Designing a minibinder against a putative metal-binding protein from Enterobacteriaceae

Target sequence: MSQGPLDAGELEWLDDMLLEYGSDASVLDVSELDGFLTAVLSGPVLIPPQRWIPAMWGGNEHLPHWHDPEQQARFSELLFQHMEDIALRLHDARDQFDPMFGLRDVEGQEVTIVEEWCFGYMRGVALGRWSALPPEVQPALDAIALHGEEQNFDRLDTLSADEFLASIEAIRPAALAIYQWWRKTH

Starting design: MLTDKELERAWRRMKRSLARMFERGYSPDSIEKFIGRHPEVVDAFEDEFDDFMDDLEDRFLGR

Predicted complex (target, then binder):
């Protein structure tokens, strides 16, 4: 049962819990979490919470030591509500699927920050141990990996402003194409 | 420009990326270029950055 998308206060609270209880190995914010969950939900094999929850924290040794059971319960409730909202949009409402990119104010201009989301997505790809994608789908994964892997940092530096904007705009359709491909073949 | 929370997250991201770059054998030039992209983070965490780099060099380069 989906309770719909989290509101801004609920997202901010999740951000705060990820920062408070996370380590250098954990997903860092809700943007990275959203990307991670999108990939977990997209892949060929169902990944149970017993596998993806430790992975979002960086392994069993990085699981949070919650201050109290009420924080733990609320975190779990919001985490699963967010995951279920992503799943619903991917499956039934693709026109409403929207990667939760970061936003930063730079000298009065709003700048979209995509790297957290893409790093999260690539973490989910690794957890799912995805088999090779065919040549017609691999460019979609490459579009996300461009922003989500350190080996592509030099490549990003060579892009013109227009090419960089196009690379950002390519992420949403890439995620949808990969999701649809896995559903069609599995 | 970055808030304290944004700086802390950026610092954690930098540490994670640096550790992966060392583990995967990136050249010193590539690592230095990466560090140079984030001067505001290095400035905010100057002592921690020096300690972390020393730890990575000990772990992966045998220094």
């Amino acid at each position: 049962m989906s309770q719909g998308p989290l509101d801004a206060g609920e997202l901010e609270w999740l951000d705060d819990m990820l920062l408070e209880y996370g380590s250098d190995a954990s997903v860092l914010d809700v943007s990275e979490l959203d990307g991670f969950l999108t990939a977990v939900l997209s892949g060929p094999v169902l990944i149970p919470p017993q596998r993806w929850i430790p992975a979002m924290w960086g392994g069993n040794e990085h699981l949070p030591h919650w201050h109290d059971p009420e924080q733990q319960a609320r975190f779990s409730e919001l985490l699963f509500q967010h995951m279920e909202d992503i799943a619903l949009r991917l499956h039934d409402a693709r026109d409403q699927f929207d990667p939760m990119f970061g936003l930063r104010d730079v000298e009065g201009q709003e700048v979209t920050i995509v790297e957290e989301w893409c790093f999260g997505y690539m973490r989910g790809v690794a957890l799912g141990r995805w088999s090779a994608l065919p040549p017609e789908v691999q460019p979609a994964l490459d579009a996300i990996a461009l922003h989500g892997e350190e080996q592509n940092f030099d490549r990003l530096d060579t892009l013109s402003a227009d090419e960089f904007l196009a690379s950002i705009e390519a992420i949403r359709p890439a995620a949808l194409a990969i999701y649809q491909w896995w559903r069609k073949t599995h | 420009m970055l808030t304290d929370k944004e700086l802390e997250r950026a610092w954690r991201r930098m540490k994670r990326s640096l550790a992966r770059m060392f583990e995967r054998g990136y050249s010193p030039d590539s690592i230095e270029k990466f560090i140079g992209r984030h001067p505001e983070v290095v400035d905010a965490f100057e002592d921690e950055f020096d300690d972390f780099m020393d730890d990575l060099e000990d772990r992966f380069l045998g220094r």

The starting design is a 63-residue minibinder that lays two helices against an acidic surface of the target. On its first helix, K5, R9, R13, K15 and R16 form salt bridges with target D16, D15, E32, D24 and E32 respectively, while R12 lies against target L28. Further along, binder S17, R20, M21 and R24 gather around target E150. On the second helix, F34 rests on target F153, and K33 and R37 pair with target D154 and D157.

All structures and binding effects described here are computed, not measured. Each candidate is made by substitution in the best binder design so far, the baseline, and is compared with it.

1. Q: What does R12K do in the first helix? A: Predicted affinity is about the same, so the baseline stays. Like arginine, lysine hydrogen-bonds to the backbone of target L19 and G22 and lies against target L28, and it also meets target S23. One long, positive side chain appears able to stand in for the other.

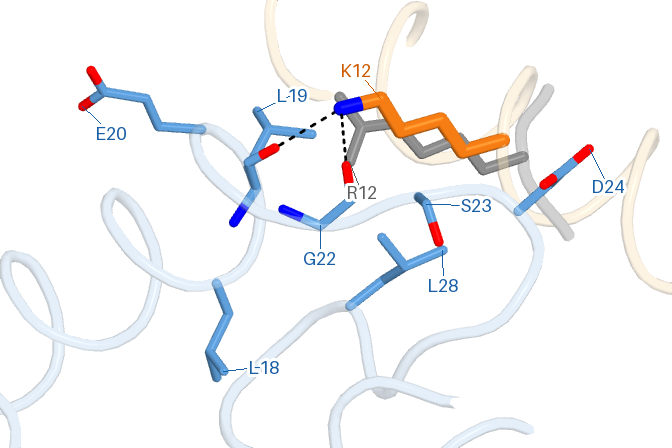
R12K near target L19, G22, S23 and L28, with the old side chain in gray, the new one in orange and target residues in blue. In every panel, a dashed line is a polar contact in that particular model; a bond that most other predictions lack is treated as absent in the text.

2. Q: How does R12N fare at the same position? A: This candidate is expected to be a much weaker binder and is dropped. Asparagine still touches target L28 but loses arginine's backbone hydrogen bonds. Binder R9 also loses its bond to the target L28 backbone, and K15 its salt bridge with target D24. A short, polar side chain probably suits this partly hydrophobic spot poorly.

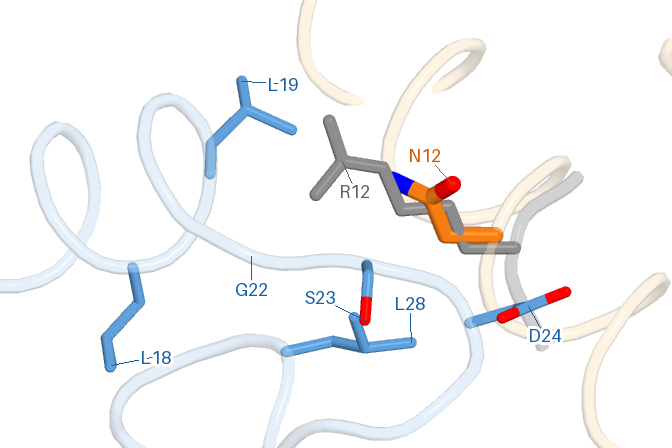
R12N with target L19, G22, D24 and L28.

3. Q: What follows from E8H? A: Predicted affinity is lower, and glutamate stays. It rests against target L19, which histidine only grazes. Binder R12 gains contacts, but R9 loses its hydrogen bond to the target L28 backbone. The ring may fit beside the leucine less well than a flexible chain does.

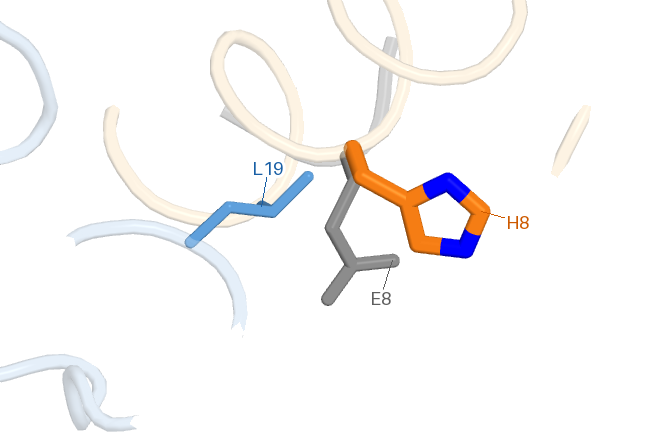
E8H beside target L19.

4. Q: What happens when K5Y and E8D come together? A: The candidate is expected to be a far weaker binder and is set aside. In the baseline, both positions touch target L19, and K5 pairs with target D16. The candidate cannot be placed reliably on the target, so its contacts are unknown, and neither substitution can be singled out.

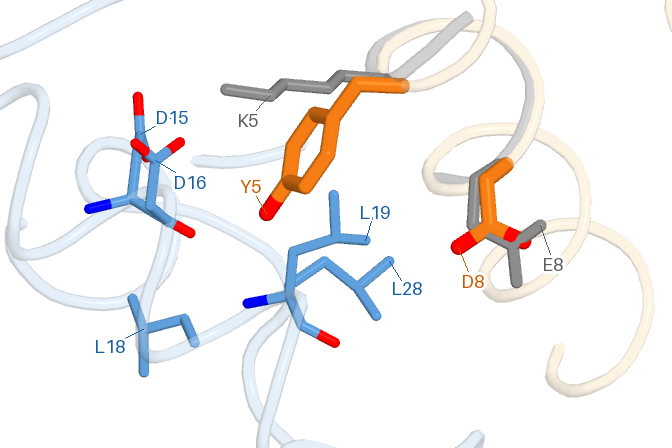
K5Y and E8D laid onto the earlier design's pose, near target D15, D16 and L19.

5. Q: What is the effect of A19R, in the first helix? A: Predicted affinity is higher, and this becomes the baseline. Alanine has no steady contact with the target, whereas arginine just reaches target D24; binder R12 also gains contact with target S23. The new contacts are light, so attraction between the added positive charge and the acidic surface may contribute.

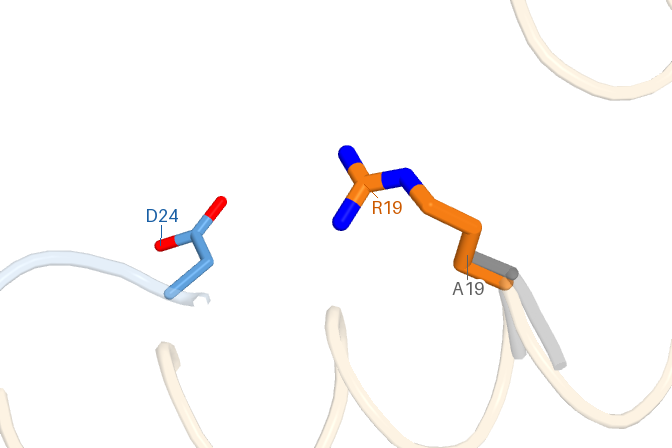
A19R beside target D24.

6. Q: How does K5M compare? A: Predicted affinity is much lower, so lysine is kept. Methionine preserves the contact with target L19 but, being uncharged, cannot form the salt bridge with target D16. Binder R37 also loses contact with target F153. These losses alone may not explain so large a change.

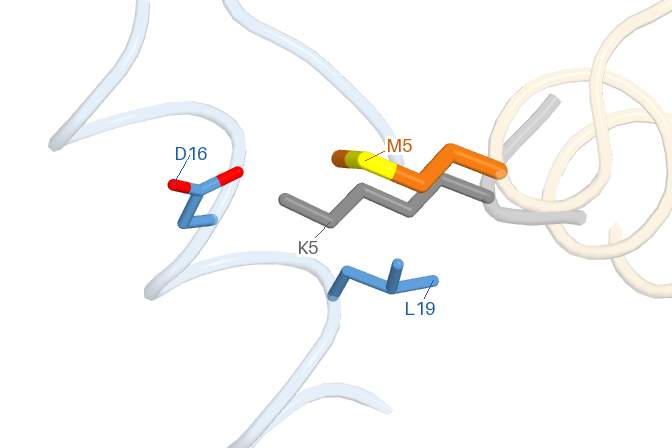
K5M with target D16 and L19.

7. Q: What does R9K change? A: The candidate is expected to be a weaker binder, and the baseline stands. Arginine hydrogen-bonds to the backbone of target D15 and L28. Lysine instead forms salt bridges with target D15 and D29. This suggests that arginine's broad tip, which can donate hydrogen bonds in several directions, matters beyond its charge.

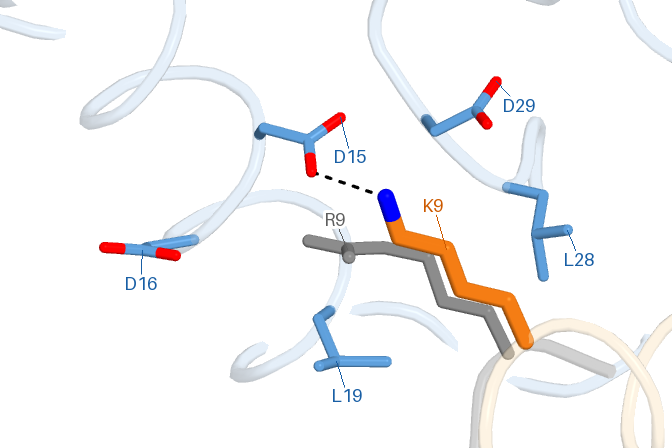
R9K among target D15, L19, L28 and D29.

8. Q: What comes of S17V, further along the first helix? A: Predicted affinity is lower, so serine remains. Serine touches and hydrogen-bonds to target E150, while valine leaves that residue and meets target F153. The hydrophobic contact apparently does not make up for losing touch with E150 altogether.

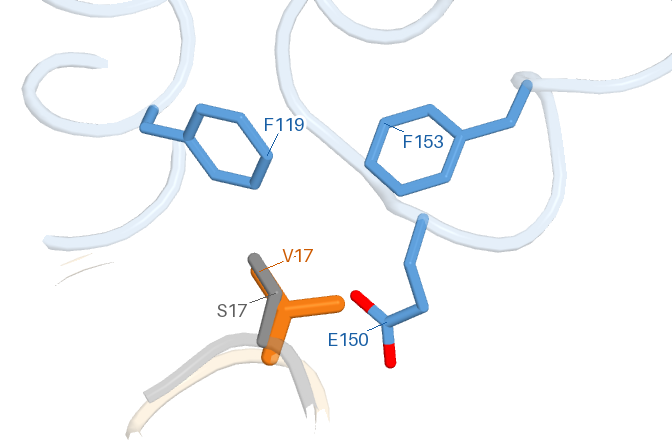
S17V with target F119, E150 and F153.

9. Q: How does K15R fare? A: It is expected to make a weaker binder and is not kept. Both side chains touch target D24 and form a salt bridge with it, so the local contacts do not explain the result. The cost may lie nearby, where binder R9 loses its bond to the target L28 backbone and R12 its side-chain contact with target L19.

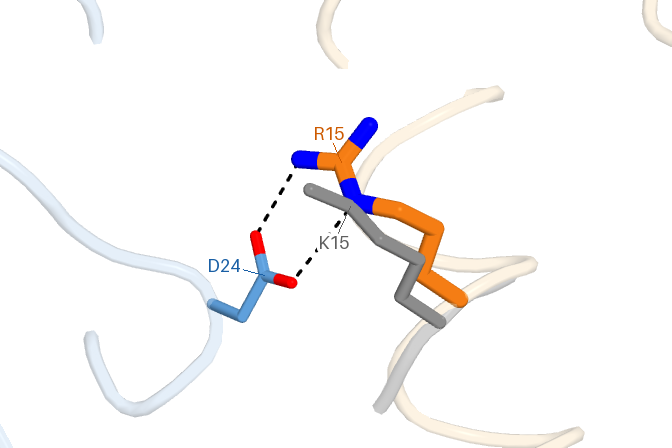
K15R beside target D24.

10. Q: What does R12L do? A: This candidate is expected to be a stronger binder and becomes the baseline. Leucine gives up arginine's hydrogen bonds to the backbone of target L19 and G22 but stays against target S23 and L28. Binder R13 gains a salt bridge with target D29, though R37 loses one with target D154. Since lysine is tolerated here and asparagine is not, nonpolar surface against target L28 probably counts for more than charge.

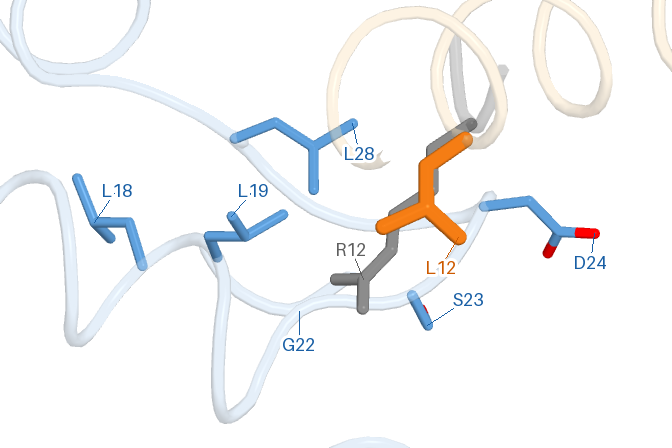
R12L with target L19, G22, S23 and L28.

11. Q: What follows from R13H, one position along? A: Predicted affinity is far lower, and arginine stays. In this baseline it forms salt bridges with target D29 and E116. Histidine touches target L28 and E116 but bridges to neither acid, probably because it is shorter and mostly uncharged.

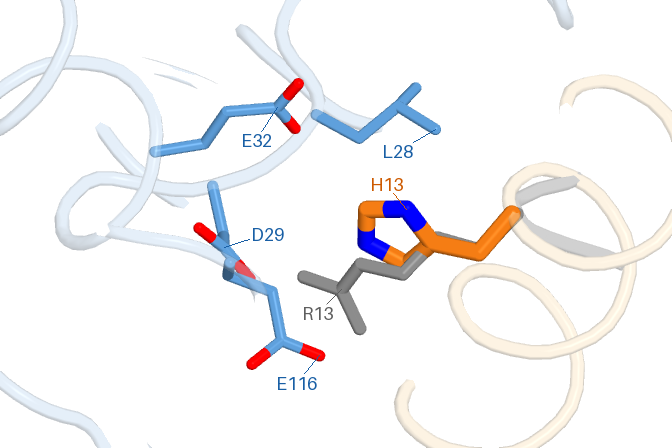
R13H among target L28, D29, E32 and E116.

12. Q: What happens with R20N and K33R, one on each helix? A: Predicted affinity is higher, and both carry forward into the baseline. At position 20, a salt bridge with target E150 and contact with target F119 give way to a hydrogen bond and close contact with E150. At 33, arginine keeps the salt bridge with target D154 but not that with D157. Binder L12 also gains contact with target D24. The contacts give no clear reason for the gain, and neither substitution is tested alone.

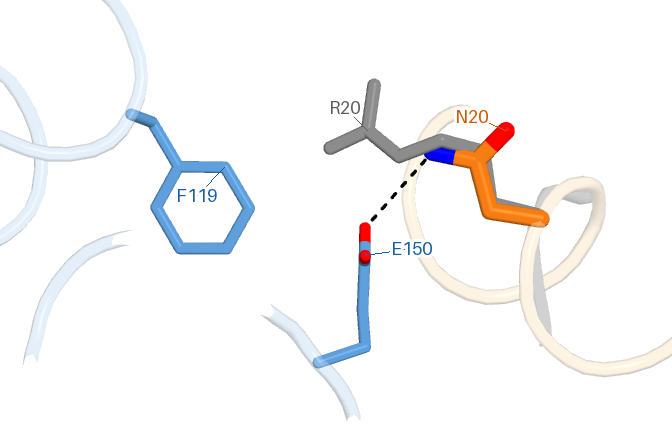
R20N with target F119 and E150.

13. Q: How do S17H and H38K fare together? A: Predicted affinity is essentially unchanged, and neither is adopted. Histidine 17 keeps serine's hydrogen bond to target E150 and adds contact with target F119 and F153. Loop position 38, previously without steady contact, now puts a positive charge near target R104, and binder R37 loses its salt bridge with target D157. Gains and losses may cancel.

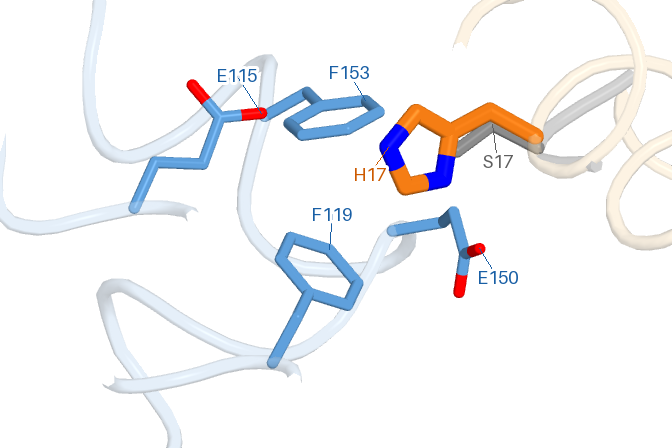
S17H with target E115, F119, E150 and F153.

14. Q: What is the effect of K5A with R24N? A: The candidate is expected to bind about as well as the baseline, which stays. Alanine 5 loses the salt bridge with target D16 and only brushes target L19. Asparagine 24 loses the salt bridge with target E150 and makes no steady contact. Neither bridge seems essential in this design, so lost charge is an incomplete explanation for K5M.

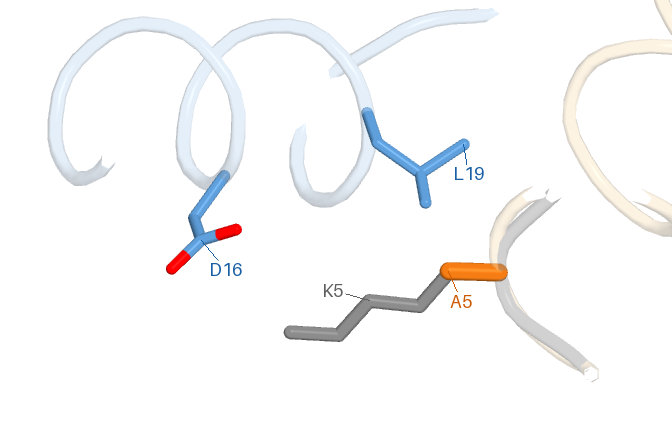
K5A with target D16 and L19.

15. Q: What do E6F and Y26L change? A: Predicted affinity stays about level, so neither is kept. Phenylalanine 6 meets target R104, where glutamate has no steady contact. In the loop, leucine 26 still touches target E150 and Q151 but lacks tyrosine's hydrogen bond to the Q151 backbone. Binder R19 and R24 gain hydrogen bonds to target D24 and Q151 respectively, which may offset that loss.

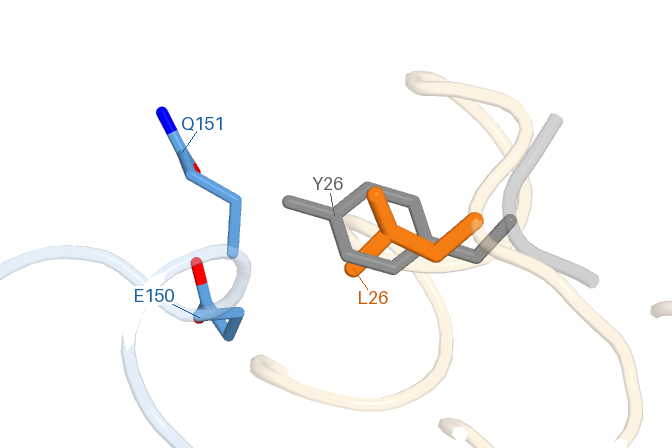
Y26L with target E150 and Q151.

16. Q: How does S17I compare? A: Predicted affinity is about the same, and serine stays. Isoleucine loses the hydrogen bond to target E150 but touches both that residue and target F153. Serine, histidine and isoleucine all reach E150, whereas valine, tried on an earlier baseline, does not. Staying in contact may therefore matter more than the hydrogen bond itself.

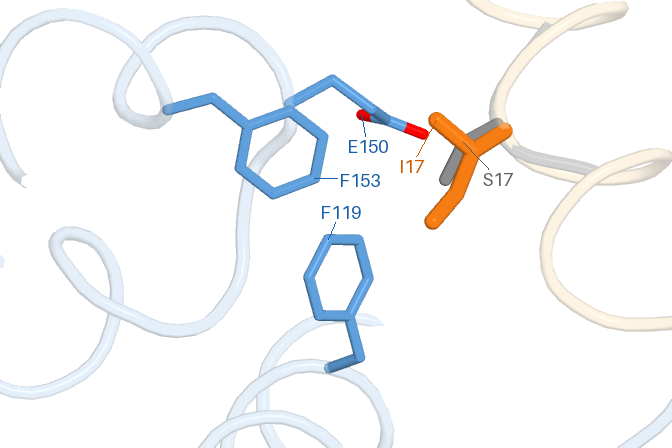
S17I with target F119, E150 and F153.

The best design overall is candidate 12, which carries R12L, A19R, R20N and K33R. Its interface is modelled with confidence, and it is expected to be a much stronger binder than the starting design.

Final design: MLTDKELERAWLRMKRSLRNMFERGYSPDSIERFIGRHPEVVDAFEDEFDDFMDDLEDRFLGR

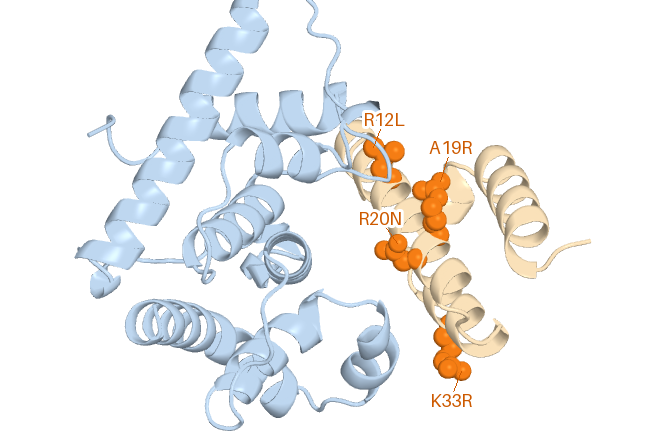
The whole final complex, with the target in pale blue, the binder in pale orange and side chains that differ from the start as orange spheres.

What does this target want from a binder? The predictions favor a positively charged first helix with particular side chains in particular places. They favor arginine at 9 for the backbone of target D15 and L28, arginine at 13 for target D29 and E116, and lysine at 15 and arginine at 19 for target D24. Position 12 does best with nonpolar leucine against target L28, and position 17 with a side chain that reaches target E150. N20 and R33 are favored as a pair. Binder R16, paired with target E32, and F34 and R37, against target F153, also carry the modelled interface but are never varied.

The predictions disfavor a short polar residue at 12, histidine at 8 or 13, valine at 17, methionine at 5, and K5Y combined with E8D. They also caution against treating lysine and arginine as interchangeable, since that swap lowers predicted affinity at both 9 and 15.